User: The target is immunity protein 8 of a Rhizobium polymorphic toxin system.

Target sequence: MVDTAHGIARRMIKLQISNIVAPDLPGDTWAIDLDAADGHEILDSHSVSFQIQFDVGPADRDWAEHFFVHVITPDGRGARGQKRKFVVLHEYSVSNLKQSLQTAVSACEKEDWEHSLVALRRRFLWEWDMPNG

Starting minibinder: QFDLEDARDAASFAAFAIITYLGPIDASGDSREVEFLNALVKEAFELMKEDPKESLKKIRDIKKKVKEKYPLSEREIKRFDHNIKYIEKALQ

Computed backbone of the complex, before any changes:
């Protein structure tokens, strides 16, 4: 994000989300396409609790880092442990997930990748932060 | 301290890592192999709840199959090993 309202031209890098998968959901494919109307079948969109994993990296690079987060509704099941991160949706839909995830990732856009990664690691669980005991 | 939910998280992260690398394999035009590997990954992940040690064995076997078929970078190999070690630790 560039903050031009205060006469400061500090360039923020743009981040891109890709390769979203939901291994907890039933079916033959785990992939979620945020740009498609077609999503995973959810029996109760008001009561969900499942993990997604996804890539985030600079939009102008061909590499990314891997993260995961639990998607829940307020009444959804899921351990609220210290190691878990959450995206909370009032009601699950691909559109609501897209909006929430894009908003959260955009809030992590900083002046360079190192600072953006620090912000991402606060909101999402980074692959390399996974504990080994 | 054993935590089955930690083991499932590690297994799903391993599944994600494998799925991420199916893209280059799919680009090679070997769609039957991609489909086969994806089915093995899904089987291993679903098994983690019922038989974590057998699931881990299957994940190791998947790594071997991918490594035999495709040239993996040092980073890709480290990712596999990181995920396997996480599962091993979660099962202690």

Reply: Every structure here, like every gain, loss or tie in binding, is a computed estimate rather than a measurement.

User: With binder replacements F45->L and H82->R, is binding tightened or loosened?

Reply: Loosened, by prediction. Originally, F45 rests against target P23 and W30, while H82 touches target W128 and hydrogen-bonds to E127's backbone. The candidate cannot be placed reliably, so the starting design stays.

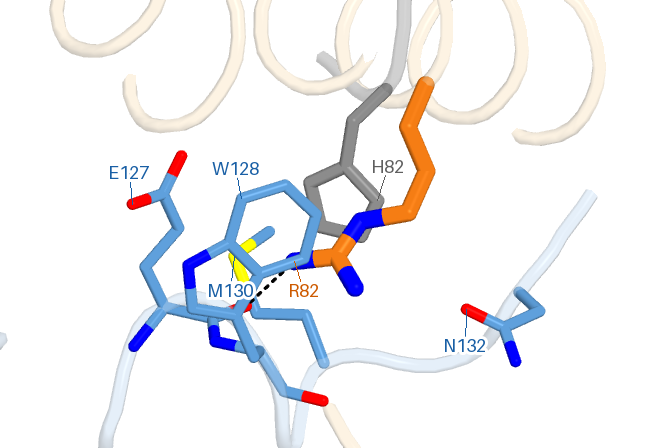
H82->R near target E127, W128 and M130, with the old side chain gray, the new orange and target residues blue. In every panel, a dashed line is a polar contact in that particular model; the text goes by what most predictions agree on, which may be fewer bonds.

User: After F13->K and R79->H, does binding go down?

Reply: Yes, predicted binding drops. F13 sits among target H66, F68, E127 and M130, and R79 forms a salt bridge with E127. The new arrangement is uncertain, but lysine probably suits that largely nonpolar patch poorly, and histidine is usually uncharged.

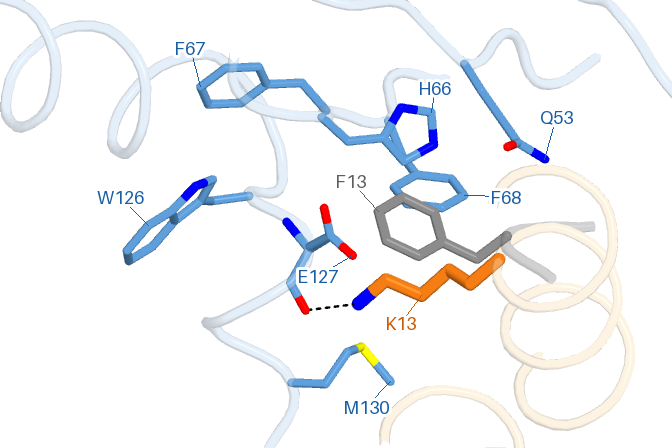
F13->K near target H66, F68, E127 and M130.

User: What do K42->L and R75->P do to binding?

Reply: They weaken predicted binding. No dependable pose emerges, but leucine cannot reproduce K42's hydrogen bond to the target's G27 backbone. Proline cannot keep R75's salt bridge to target E65 and may disturb helix 4.

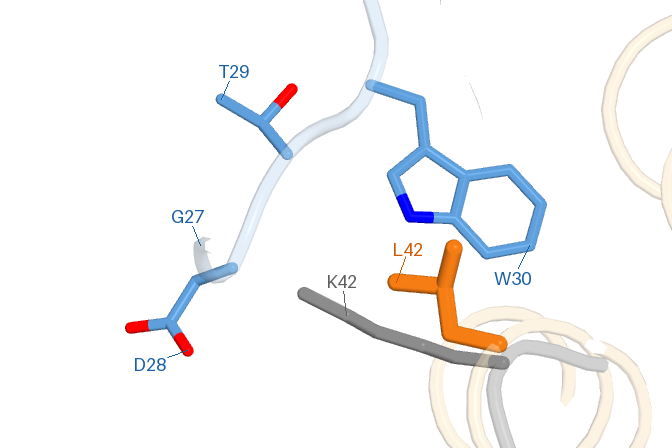
K42->L, overlaid on the earlier pose, near target G27 and W30.

User: State whether D9->E with V41->L is favorable or unfavorable.

Reply: Unfavorable, as modelled. D9 hydrogen-bonds to target Q51 and pairs with R84, while V41 touches target W30. Both replacements preserve chemistry but add length, which might spoil the fit, though their contacts are unresolved.

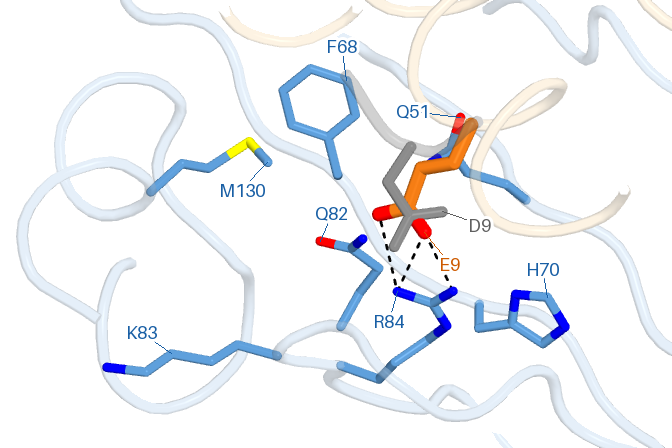
D9->E near target Q51, F68 and R84.

User: Do R75->K and H82->R strengthen binding?

Reply: No, binding is predicted to weaken. Lysine retains the charge that pairs R75 with target E65, and arginine replaces the ring lying against target W128. Without a trustworthy pose, the cause remains open.

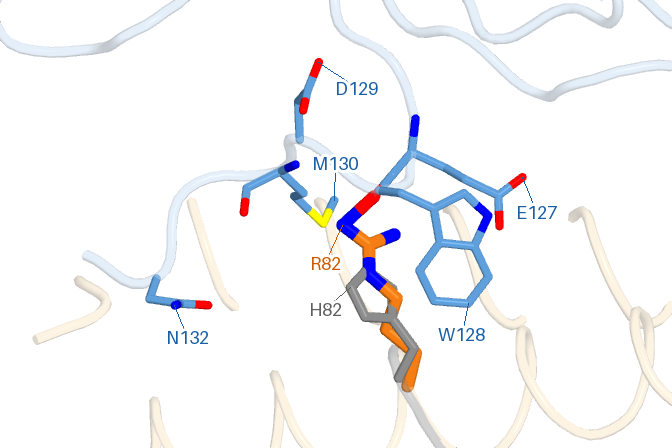
H82->R beside target E127, W128 and D129.

User: With F13->L and K89->R, is binding tightened or loosened?

Reply: Loosened, the prediction suggests. Leucine may cover target F68 and M130 less fully than F13's ring. K89, which hydrogen-bonds to the target's N132 backbone, changes too, and neither new side chain can be located confidently.

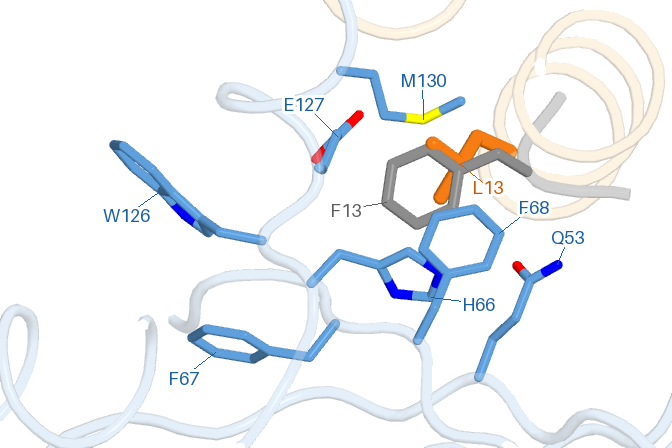
F13->L near target H66, F68 and M130.

User: After D6->E and K42->I, does binding go down?

Reply: Yes, computed binding falls, and the pose is uncertain. Glutamate keeps the charge that pairs D6 with target K83, but reaches farther. Isoleucine might touch target W30 as K42 does, yet its side chain cannot hydrogen-bond to G27.

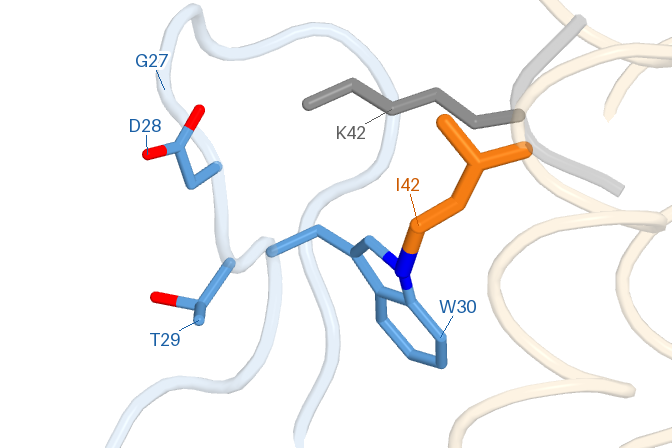
K42->I near target G27 and W30.

User: What do D3->S and N38->K do to binding?

Reply: They strengthen predicted binding, and both enter the best design so far. Neither loop position 3 nor position 38 in helix 2 steadily contacts the target, before or after. Elsewhere, binder F16 and V41 lose their packing against target Q53 and W30, respectively. The contacts do not explain the gain.

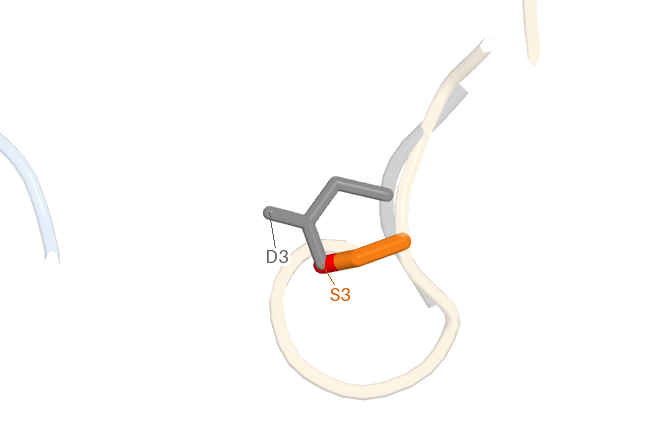
D3->S, with the earlier binder overlaid on the new pose and no target residue close enough to draw.

User: State whether Q1->G with H82->R is favorable or unfavorable.

Reply: Unfavorable, by prediction. Q1, in a loop, has no lasting target contact, whereas H82 engages target E127 and W128. The candidate's placement is too uncertain to blame either replacement.

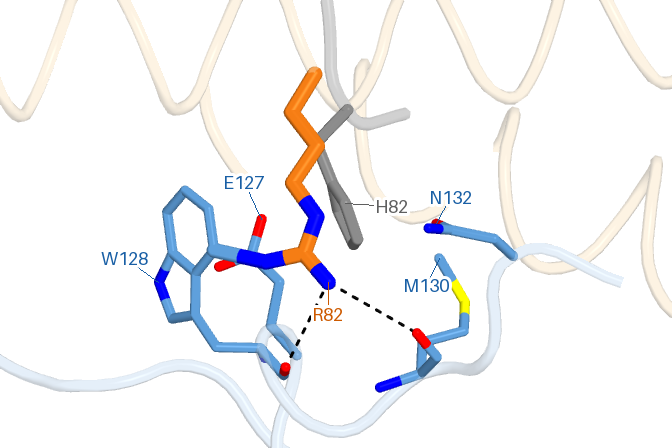
H82->R near target E127, W128 and N132.

User: Do T20->Q and R79->Q strengthen binding?

Reply: No, predicted binding gets far weaker. T20 only grazes target N19 and D55, but R79 lies against target W128 and pairs with E127. Losing that positive charge is a plausible cause, although no reliable pose confirms it.

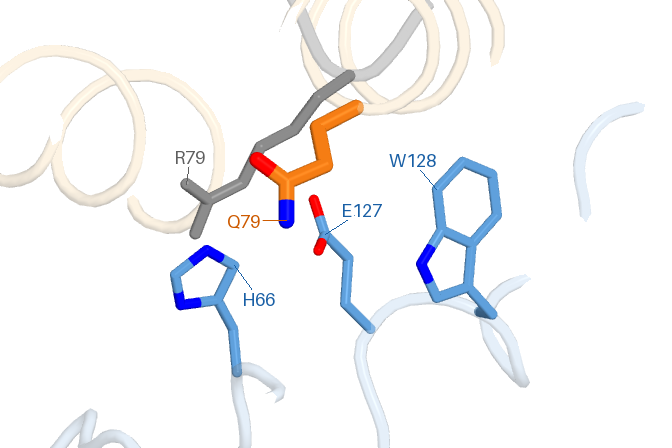
R79->Q near target H66, E127 and W128.

User: With R8->H and K85->S, is binding tightened or loosened?

Reply: Seemingly neither, as modelled, and the pair is not kept. R8's salt bridge to target D24 gives way to faint contact with D24 and Q51, while serine loses K85's light touch on target N132. That bridge appears dispensable.

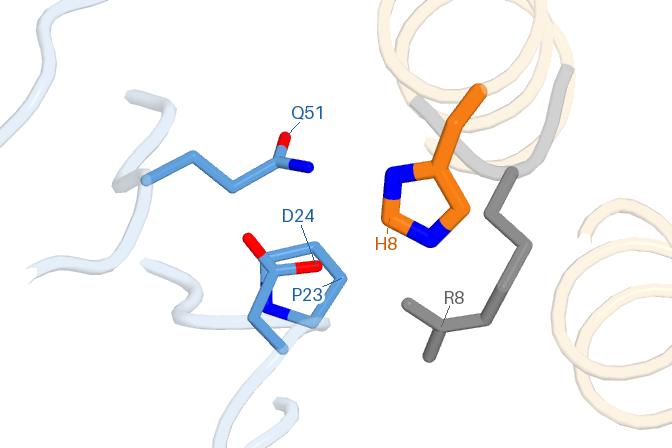
R8->H near target P23, D24 and Q51.

User: After K63->L and H82->R, does binding go down?

Reply: No, predicted binding rises, making this the best design so far. Position 63 in helix 3 has no steady target contact either way. R82 still touches target W128, adds packing with M130, and hydrogen-bonds to M130's backbone instead of E127's.

The binder shifts: F13 trades target H66 for L125, F16 gains target P23 and Q51, and S12 loses target P23 and Q53. Since earlier candidates containing H82->R fare worse, its value may depend on the accompanying replacement.

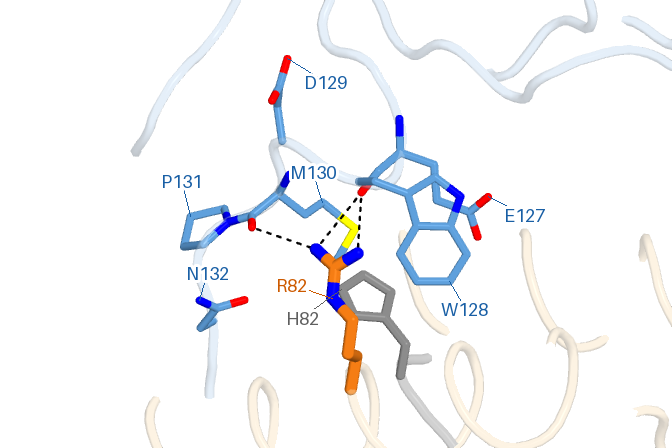
H82->R among target E127, W128, M130 and P131.

User: What do F13->L and F16->Y do to binding?

Reply: They weaken modelled binding. Both sit in helix 1. L13 keeps target F68 but loses L125 and M130. In a shifted pose, Y16 hydrogen-bonds to target N19 and D55, leaving P23, Q51, I52 and F68. The new polar bonds apparently fail to repay the lost packing.

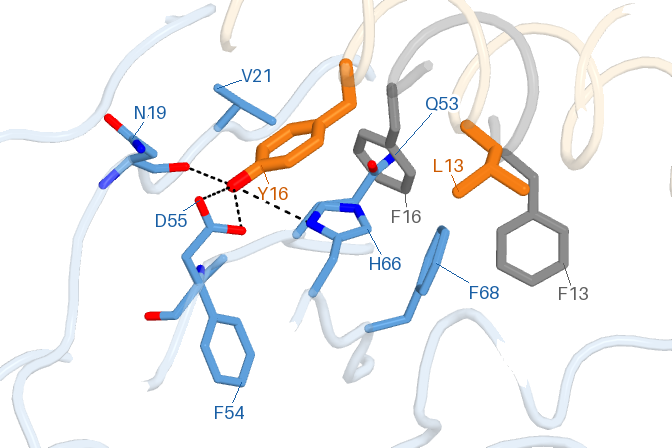
F16->Y and F13->L near target N19, D55 and F68.

User: State whether F16->D with R82->K is favorable or unfavorable.

Reply: Unfavorable, as computed. K82 preserves arginine's contacts and adds a hydrogen bond to target N132. D16 hydrogen-bonds to target Q51 but loses V21 and I52, so a small, charged side chain on this partly hydrophobic surface is the likelier problem.

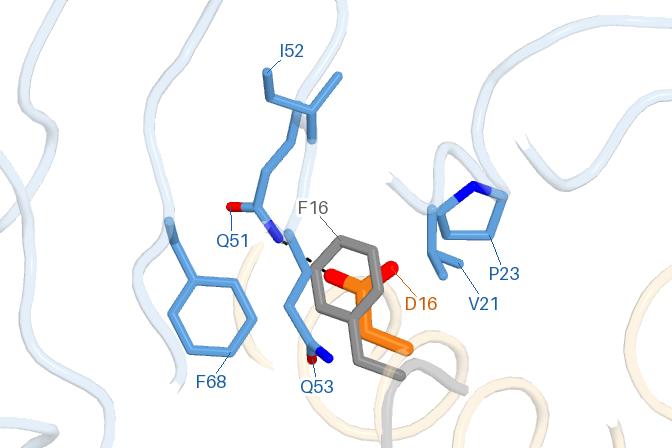
F16->D near target V21, P23, Q51 and I52.

User: Do F16->R and Y86->I strengthen binding?

Reply: No, binding is predicted to be much weaker. The pose moves, and R16 forms a salt bridge with target D55 while abandoning V21, P23 and F68. I86 merely brushes target P131, where tyrosine rests closely. Losing either ring could contribute.

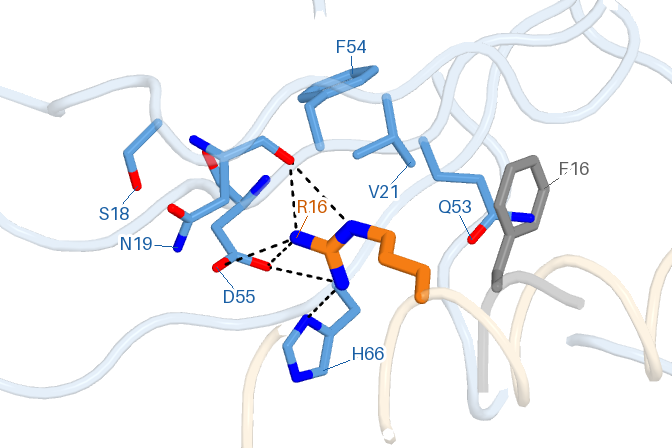
F16->R near target N19, Q53, F54 and D55.

User: With S12->A and F16->Y, is binding tightened or loosened?

Reply: Loosened, by prediction. Position 12 only skims the target with either side chain. Y16 again bonds to target N19 and D55, and the shifted binder loses I19's contact with target V21 and T20's hydrogen bond to target Q53. Tyrosine's hydroxyl may draw helix 1 into a poorer position.

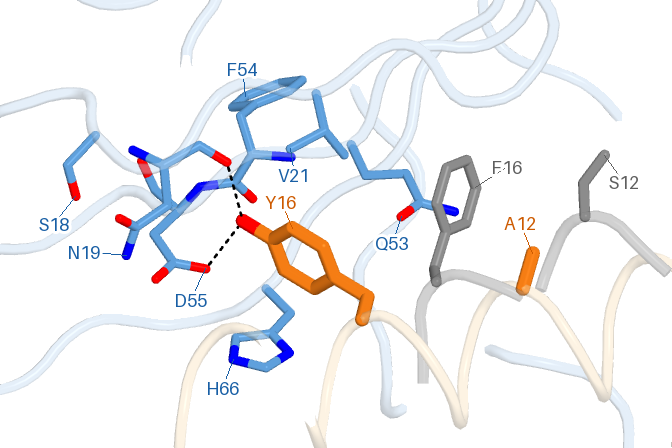
F16->Y and S12->A near target N19, Q53 and D55.

User: After R75->K and R82->E, does binding go down?

Reply: Yes, predicted binding falls sharply. Both arginines lie against target W128, and R75 also pairs with target E65. The new contacts are unresolved, but glutamate may be repelled by the target's acidic E127 and D129.

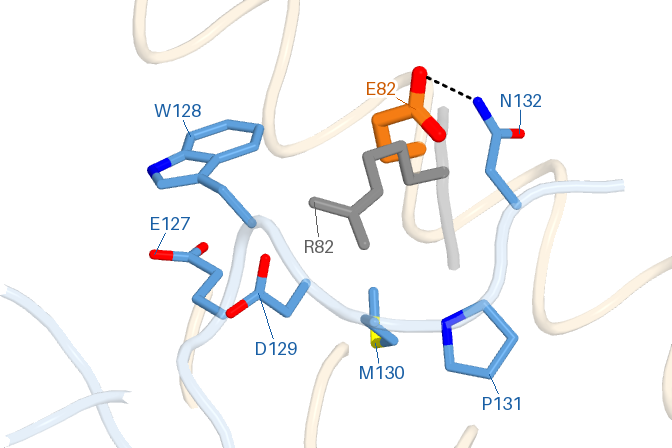
R82->E near target E127, W128 and D129.

User: What do F13->L and R75->E do to binding?

Reply: They greatly weaken computed binding. E75 puts a negative charge beside target E65, probably turning attraction into repulsion. L13 again loses target L125 and M130, and as the pose shifts, binder F16 leaves target P23, Q51 and I52.

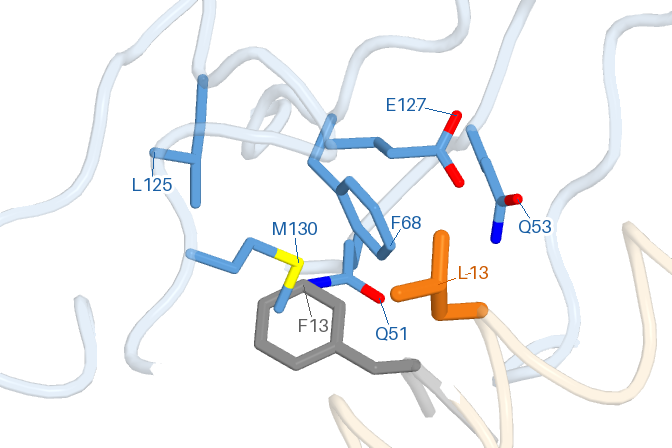
F13->L near target F68, L125, E127 and M130.

User: State whether F45->L with N83->R is favorable or unfavorable.

Reply: Favorable, by prediction, and both are kept. In helix 2, L45 retains target P23 but releases D24. In helix 4, where N83 hardly reaches target M130, R83 lies against it and forms a salt bridge with E127. Binder K42 and R79 also gain hydrogen bonds to the target's L25 backbone and H66, respectively. The added bridge plausibly helps, though neither replacement appears alone.

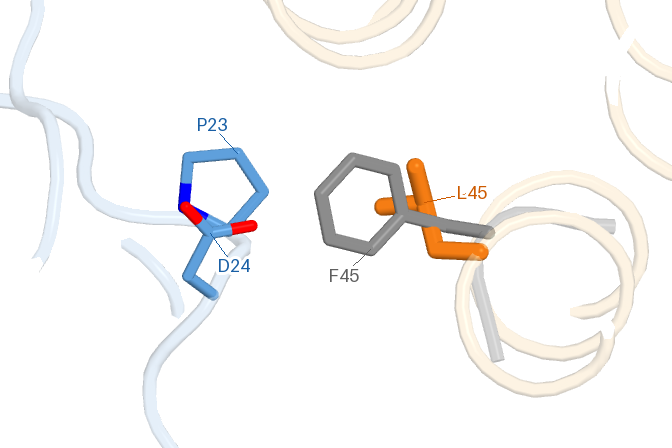
F45->L near target P23 and D24.

User: Which design is best overall?

Reply: The one carrying D3->S, N38->K, F45->L, K63->L, H82->R and N83->R. Its predicted binding is far better than the starting design's, and its interface is confidently modelled.

Final sequence: QFSLEDARDAASFAAFAIITYLGPIDASGDSREVEFLKALVKEALELMKEDPKESLKKIRDILKKVKEKYPLSEREIKRFDRRIKYIEKALQ

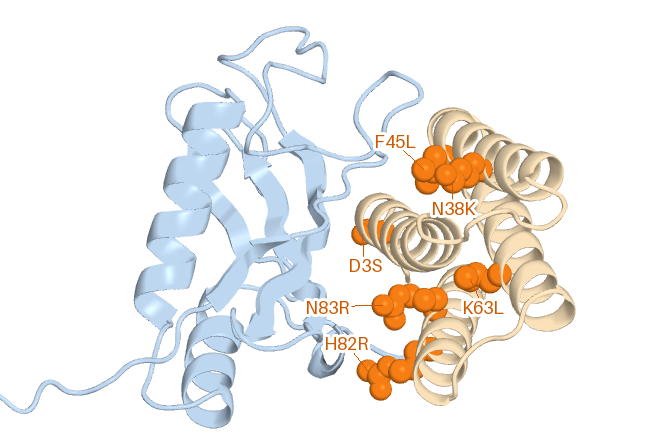
The final complex, with the target pale blue, the binder pale orange and side chains differing from the start as orange spheres.

User: What does this target want from a binder?

Reply: The predictions favor phenylalanines in helix 1: F13 against target F68, L125 and M130, and F16 against target V21, P23, I52 and F68. Binder I19, K38, V41 and K42 surround target W30, with K42 also hydrogen-bonding to the target backbone, while leucine seems sufficient at 45.

They also favor long, positive side chains along helix 4: R75 for target E65, R79 and R83 for target E127, and R82 for target W128 and the M130 backbone. Beside them, binder Y86 covers target P131.

Because replacements come in pairs, individual preferences are inferences. Still, the predictions argue against leucine or lysine at binder position 13, tyrosine or charged residues at 16, purely hydrophobic side chains at 42, removing the charge at 79, and acidic residues at 75 or 82.